The target is a nucleoside deaminase from Pseudomonadota.

Target sequence: MLSVLVHKGQIIGRGHNQRIQSGSVIRHGETDCLERAGRLPAEVYAESTLYTTLSPCIMCSGTVLLYKIPRVVISENLNFTGEEELLKSRGVDVMVINDIETIAMMRSFIQENPTIWHEDIGERSVDEEGSGPPLYS

Starting minibinder: QSALANISEEALAREIRRLRRQIRRARRLKRRAKSGSRAAREEFATFAHKLILRAAAVGVDDPRVERLWEEINEILQ

A model of the two together, with the target as the first chain:
């Protein structure tokens, strides 16, 4: 779960989910990316594109809206669909490229790490997985 | 640290070779886009989006991966 922030053709931040690496519950790829990009003038965020592997959850979508990031490019939204409709309703340009390799990679990650995945999206543990309802991707 | 945490050296080497091929294609597409047709610019932009996200998916802290990011940044300039 990874993100990249690009401003006028320059990569100014890269981030990845920090749940495993640092035990962070807030640092998703998107929020970690913004933190690593650092303190920037409002104009920089407003002229940037956020690239992210998964559809942004409500927390990460809030940071996109707060900083007025005008465009989000999403690899896939099959394994998780976040707040794409909220973003669009606020005028954010949302593109989902449906990259087959990213879909497969995320599916494998979820299969190998179901507890971490469910925790990261605010859902119950793997002991209740079975054929439960679709994930809120 | 990423979806590829605990990747073997063999798998990492394969992903790096794959990304290097994609970087070469991105450079070709960028050269065509500089000649100016709208279709060529759109093709480059679409491929560049995919390249960024595929490289991000290899989120391993490795000097070879950092060199790939330097090359991608140059392509985006």
């Amino acid at each position: 779960m990874l993100s990249v922030l690009v401003h006028k053709g320059q990569i100014i931040g890269r981030g990845h989910n920090q749940r495993i690496q640092s035990g962070s519950v807030i640092r998703h790829g998107e929020t970690d990316c913004l933190e690593r990009a650092g303190r920037l003038p409002a104009e920089v965020y407003a002229e940037s594109t956020l690239y992210t592997t998964l559809s942004p959850c409500i927390m990460c979508s809030g940071t996109v809206l707060l900083y007025k990031i005008p465009r989000v490019v999403i690899s896939e939204n099959l394994n998780f669909t976040g707040e794409e409709e909220l973003l669009k309703s606020r005028g954010v340009d949302v593109m989902v490229i449906n990259d087959i390799e990213t879909i497969a990679m995320m599916r494998s990650f979820i299969q190998e790490n179901p507890t971490i995945w469910h925790e990261d999206i605010g859902e119950r543990s793997v002991d209740e997985e079975g054929s439960g309802p679709p994930l809120y991707s | 640290q990423s979806a590829l945490a605990n990747i073997s050296e063999e798998a990492l080497a394969r992903e790096i070779r794959r990304l290097r091929r994609q970087i070469r294609r991105a450079r070709r597409l960028k050269r065509r886009a500089k000649s100016g047709s709208r279709a060529a610019r759109e093709e480059f932009a679409t491929f560049a989006h995919k390249l960024i996200l595929r490289a991000a998916a290899v989120g391993v802290d490795d000097p070879r991966v950092e060199r790939l990011w330097e090359e991608i940044n140059e392509i985006l300039q």

All structures and binding outcomes here come from computational predictions, not measurements.

## Variant 1: R18→Y/L53→H

The binder's R18, on helix 1, formed a salt bridge with target E101, while L53, on helix 2, rested against target Y51, T52 and S75. R18→Y/L53→H was predicted to be strongly unfavorable for binding, and no reliable complex emerged. Losing a charge pair and making a packed side chain more polar could both have hurt.

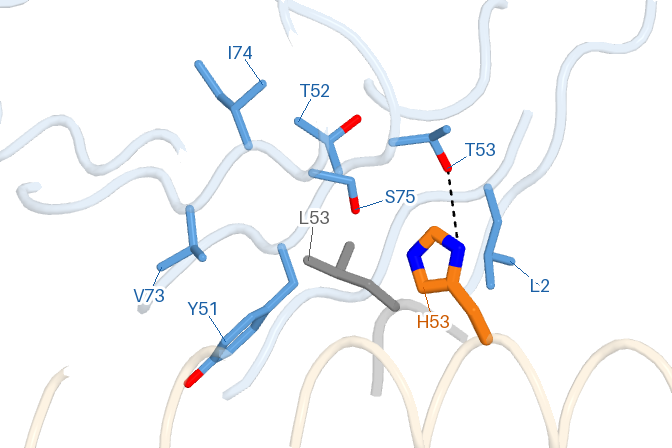
L53→H near target Y51, T52 and S75, with the old side chain gray, the new one orange and target residues blue. Here and below, any dashes link polar atoms that lie close in one sampled model; only those that persist from model to model count as bonds in the text.

## Variant 2: Q1→F/L76→F

The binder's N-terminal Q1 touched target Q21, and L76, on helix 3, lay against target G9 and I11. Incorporating Q1→F/L76→F was expected to reduce affinity. The binder's placement became uncertain. A rigid ring may fit poorly where leucine sat, though either mutation could have been responsible.

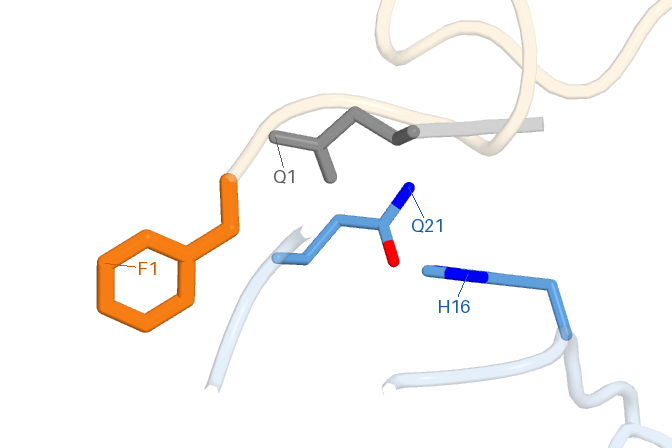
Q1→F near target H16 and Q21, with the variant laid onto the earlier pose.

## Variant 3: S2→A

S2, in the binder's opening loop, only grazed target Q21. The predicted consequence of S2→A was preserved binding. Alanine brushed target I20, and binder K50 gained contact with target I97. The serine hydroxyl apparently contributed little, and the starting design remained the running best.

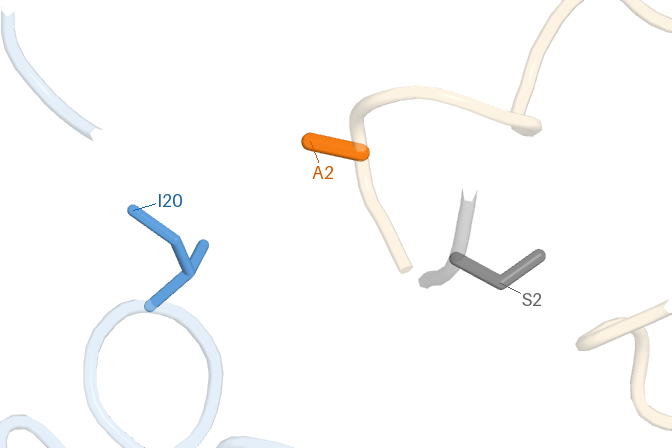
S2→A near target I20, with the old binder laid onto the new pose.

## Variant 4: Q1→M/L4→A/I52→M

Binder Q1 touched target Q21, L4 had no lasting partner, and I52, on helix 2, nestled against target V4 and Y51. With Q1→M/L4→A/I52→M, the modelled complex was less stable, and its geometry was unresolved. Flexible methionine may replace branched isoleucine poorly, but the loop mutations cloud that reading.

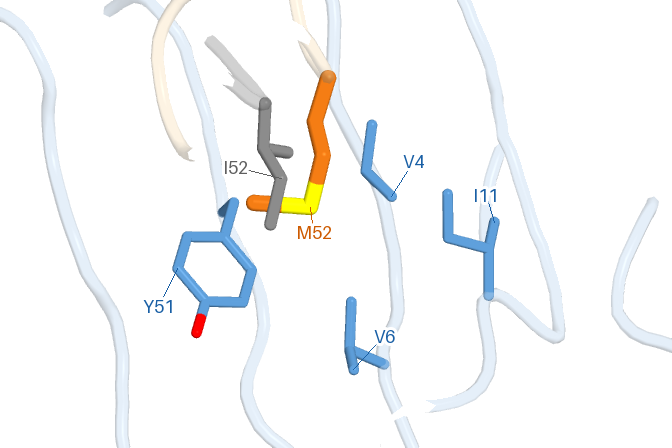
I52→M among target V4, V6, I11 and Y51.

## Variant 5: I52→S/A56→E

One helical turn beyond I52 and its contacts with target V4 and Y51, binder A56 skimmed target L2 and V4. I52→S/A56→E was computed to be highly unfavorable, leaving no dependable binding mode. Both mutations brought polar groups to a hydrophobic patch, where shedding water would probably be costly.

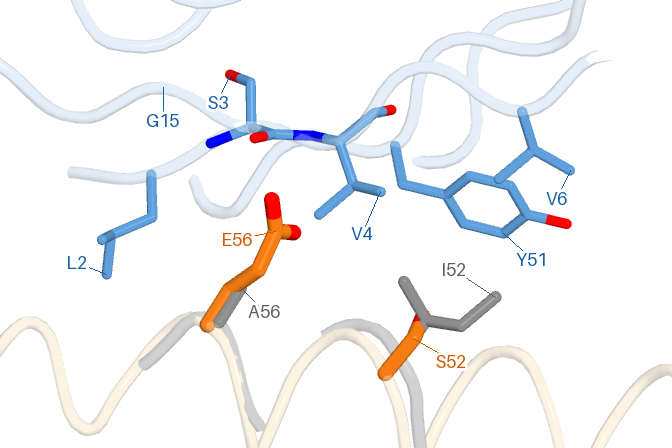
I52→S/A56→E near target L2, V4 and Y51, with the variant laid onto the earlier pose.

## Variant 6: L53→S/N73→Y

Binder L53 covered target Y51, T52 and S75. On helix 3, N73 leaned on target I11 and hydrogen-bonded to its backbone. Incorporating L53→S/N73→Y sharply reduced predicted affinity, and the binder found no convincing position. Serine likely left a gap, while tyrosine may have been unable to reproduce the amide's hydrogen bond.

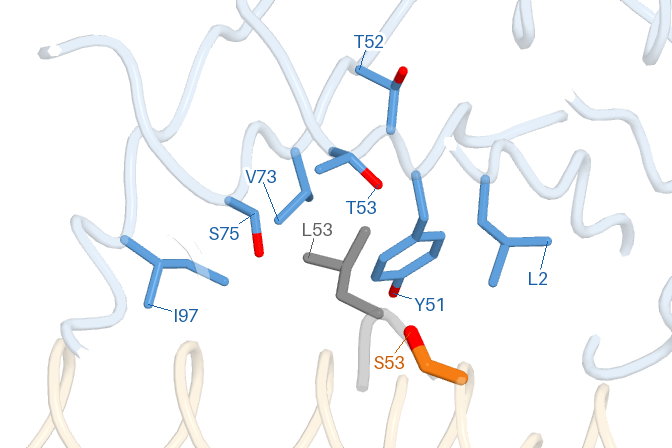
L53→S near target Y51, T52 and S75.

## Variant 7: R18→Y/K50→E/R54→L

Binder R18 paired with target E101. On helix 2, K50 lightly touched target I97 and D99, and R54 formed salt bridges with both D99 and E101. The computed consequence of R18→Y/K50→E/R54→L was greatly weakened binding, with no trustworthy arrangement of the chains. Removing three positive charges and adding a negative one plausibly made a poor match for this acidic patch.

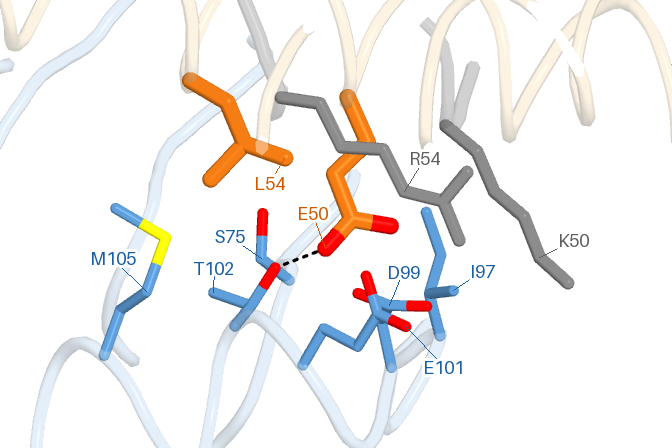
K50→E/R54→L near target I97, D99 and E101.

## Variant 8: I52→A

This variant changed only binder I52, which sat against target V4 and Y51. With I52→A, the complex was predicted to be far less stable and could not be placed with confidence. Alanine suits a helix well, so the likelier problem was lost hydrophobic contact with the target's strands.

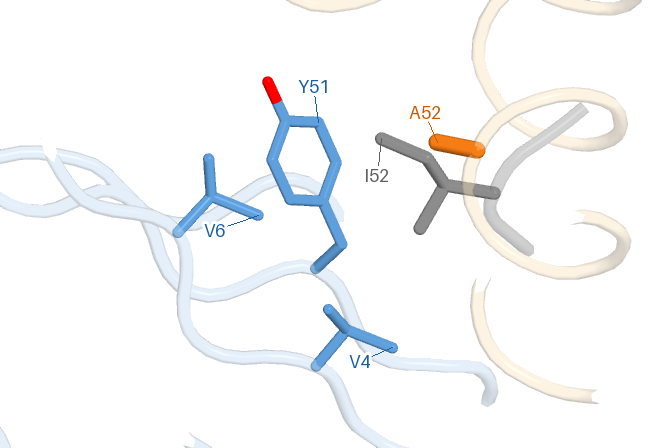
I52→A near target V4, V6 and Y51.

## Variant 9: H49→Y

H49, on the binder's helix 2, hydrogen-bonded to target Y51 and pressed against both Y51 and V73. H49→Y was predicted to be very unfavorable for binding. No reliable structure showed where the tyrosine went, but its larger ring may have crowded the target.

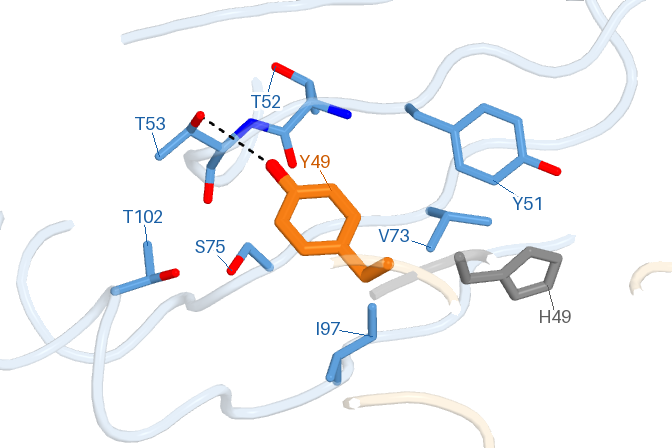
H49→Y near target Y51, V73 and I97.

## Variant 10: A56→F/L76→M/Q77→E

Binder A56 grazed target L2 and V4, L76 lay against target G9 and I11, and the terminal Q77 brushed target G9 and Q10. Incorporating A56→F/L76→M/Q77→E was expected to reduce affinity severely. The docking was uncertain. Phenylalanine may have needed more room than alanine left, although the mutations were not tested separately.

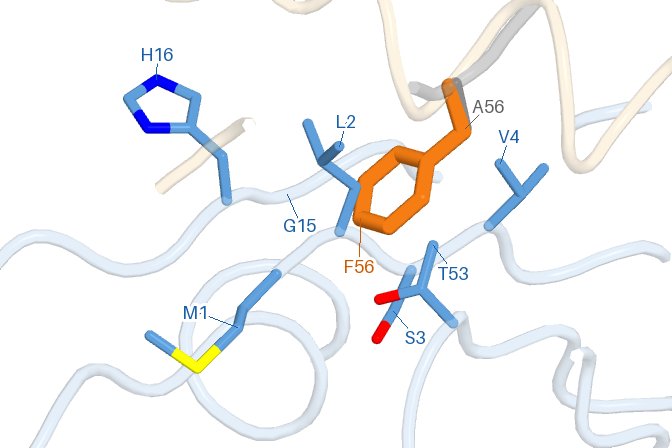
A56→F near target L2, V4 and H16, with the variant laid onto the earlier pose.

## Variant 11: L4→F/N73→Q

Binder L4 had no steady target contact, while N73 touched target I11 and hydrogen-bonded to its backbone. The predicted consequence of L4→F/N73→Q was strengthened binding, and this became the running best.

Q73 kept the bond to I11, added one to the backbone of target G9 and rested on target Q10. Binder H49 also gained contact with target M95, and K50 with target I97. Glutamine carries the same amide on a longer arm, which may have helped it reach the backbone. F4 found no regular partner, but its contribution could not be excluded.

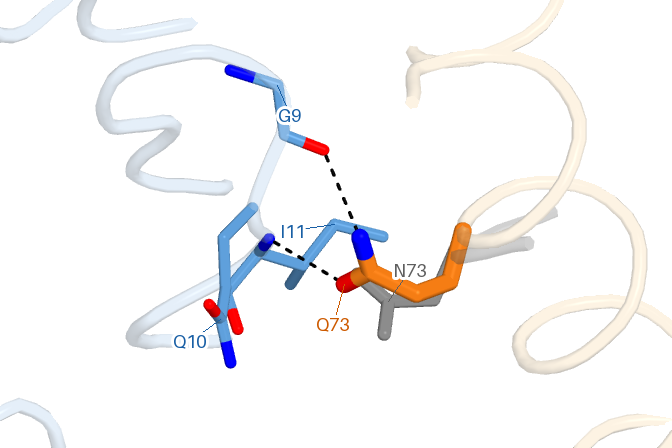
N73→Q beside target G9, Q10 and I11.

## Variant 12: R54→E/A56→Y/L76→S

In the running best, R54 bridged target D99 and E101, A56 skimmed target L2 and V4, and L76 covered target G9 and I11. Adding R54→E/A56→Y/L76→S made the modelled complex much less stable, with no well-defined binding mode. Charge repulsion at 54, crowding at 56 and lost packing at 76 were all plausible causes.

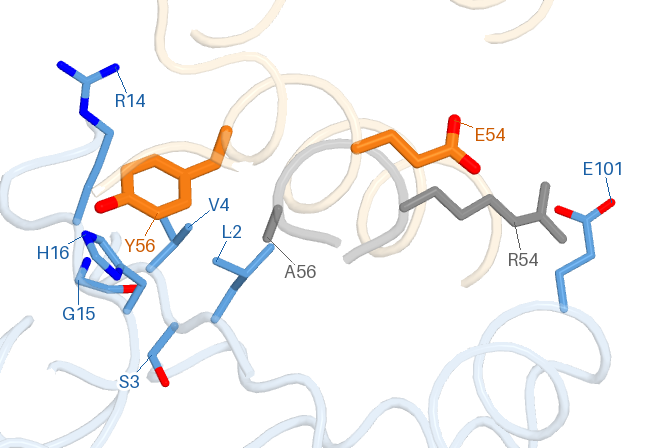
R54→E/A56→Y near target E101, L2 and V4.

## Variant 13: H49→A

Binder H49 still hydrogen-bonded to target Y51 and now touched Y51, V73 and M95. H49→A was predicted to be favorable for binding and was carried into the running best.

A49 sat against target Y51 and I97. Binder K50 gained contact with target D99, and Q77 with target G9, while binder L53, A57 and W69 lost contact with target S75, M105 and V4, respectively. These mixed changes did not clearly explain the gain. Given the earlier tyrosine result, a smaller residue may have let the helix settle more comfortably, outweighing the lost hydrogen bond.

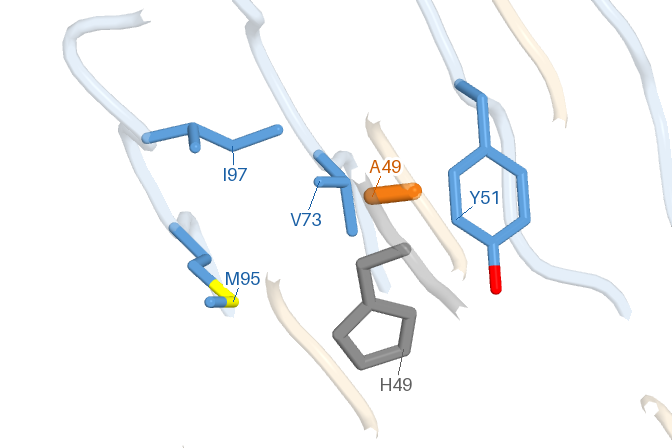
H49→A near target Y51, V73, M95 and I97.

## Variant 14: A49→G/A56→V

Binder A49 rested on target Y51 and I97, and A56 had only glancing contact with target L2 and V4. Incorporating A49→G/A56→V reduced computed affinity. V56 packed more fully against L2 and V4, but G49 hardly reached its partners. Losing the methyl group at 49 may have outweighed the new packing, and both glycine and valine favor helices less than alanine does.

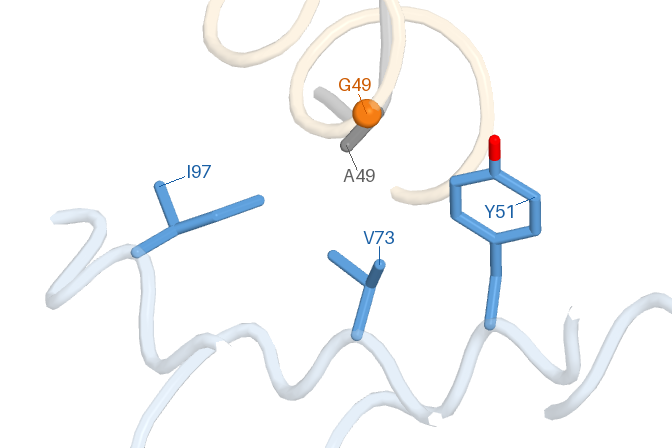
A49→G near target Y51, V73 and I97.

## Variant 15: F4→L/K50→R/L53→Y

By now binder F4 touched target M105, K50 lay against target I97 and formed a salt bridge with D99, and L53 contacted target Y51 and T52. The predicted consequence of F4→L/K50→R/L53→Y was strengthened binding, giving a new running best.

Y53 spread across target Y51, T52, T53, S75 and I97 and hydrogen-bonded to the backbone of T52, V73 and S75. R50 kept the D99 salt bridge but left I97, binder R54 gained packing against target E101, and the restored L4 had no steady partner. Tyrosine looked like the main contributor, although it was not tested alone. Its ring can fill space while its hydroxyl reaches backbone groups, a combination that neither histidine nor serine would offer at that length.

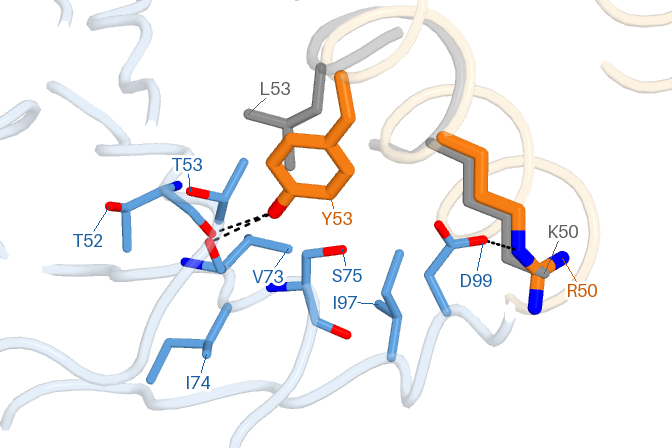
K50→R/L53→Y near target T52, V73, S75, I97 and D99.

## Variant 16: A49→M/I52→L/Q73→H

Binder A49 touched target Y51, I52 sat against target V4 and Y51, and Q73 rested on target Q10 while bonding to the I11 backbone. With A49→M/I52→L/Q73→H, the complex was expected to be far less stable, and its pose was unreliable. Renewed bulk at 49, different branching at 52 or loss of the amide at 73 could each have contributed.

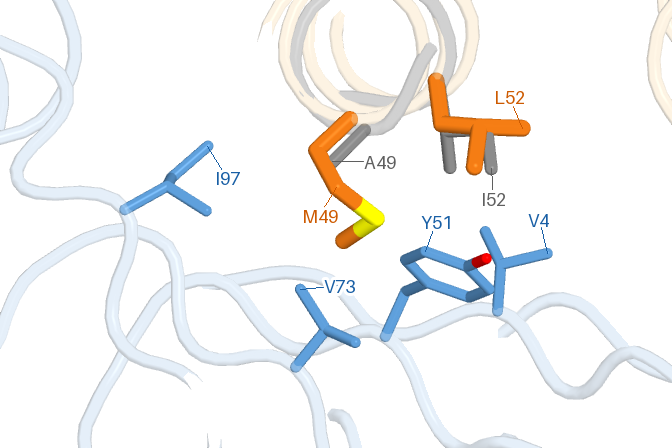
A49→M/I52→L near target V4, Y51 and V73, with the variant laid onto the earlier pose.

## Variant 17: E66→W

E66, on the binder's helix 3, formed a salt bridge with target R14. E66→W was computed to be strongly unfavorable for binding, and no credible complex was found. Tryptophan can stack against arginine, but here it apparently could not replace the charge pair, or was too large to fit.

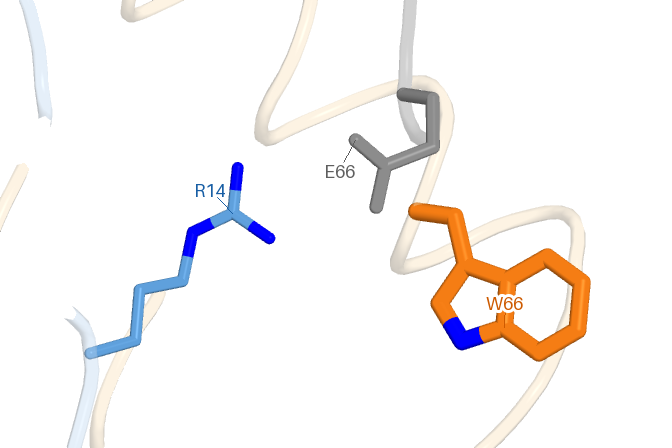
E66→W beside target R14.

## Variant 18: A57→G

A57, on the binder's helix 2, only brushed target L2. Incorporating A57→G was not predicted to alter affinity appreciably. Glycine kept the same faint contact, suggesting that the methyl group mattered little. The running best stayed as it was.

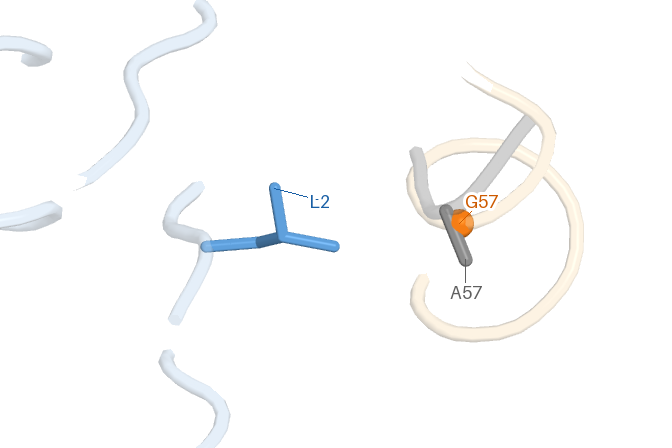
A57→G near target L2.

## What this target wants

The best design overall was variant 15, which carried H49→A/K50→R/L53→Y/N73→Q relative to the start. Its predicted binding was far better, with a confidently modelled interface.

Final sequence: QSALANISEEALAREIRRLRRQIRRARRLKRRAKSGSRAAREEFATFAARLIYRAAAVGVDDPRVERLWEEIQEILQ

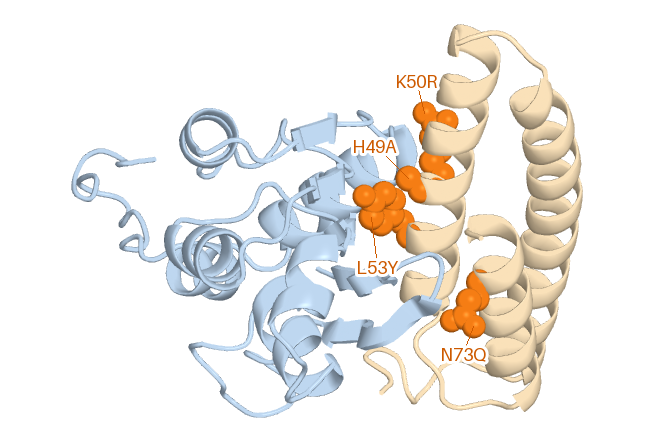
The whole final complex, with the target pale blue, the binder pale orange and side chains that differ from the start as orange spheres.

On the binder's helix 2, the predictions favor a small alanine at 49 and isoleucine at 52, against target Y51 and V4. At 53 they favor tyrosine, which combines broad packing with hydrogen bonds to the target's backbone. Positive side chains at binder positions 18, 50 and 54 suit the acidic target residues D99 and E101.

On helix 3, the predictions favor glutamate at 66, opposite target R14, and glutamine at 73, bonding to the backbone of target I11. Binder W69 and L76 supply hydrophobic cover around I11, though W69 was never varied. Positions 2 and 57 each tolerated a smaller residue.

The clearest things to avoid, each shown by a single mutation, are tyrosine at 49, alanine at 52 and tryptophan at 66. Combined mutations also argue, less directly, against removing the positive charges, replacing L76, or putting a bulky or charged side chain at 56.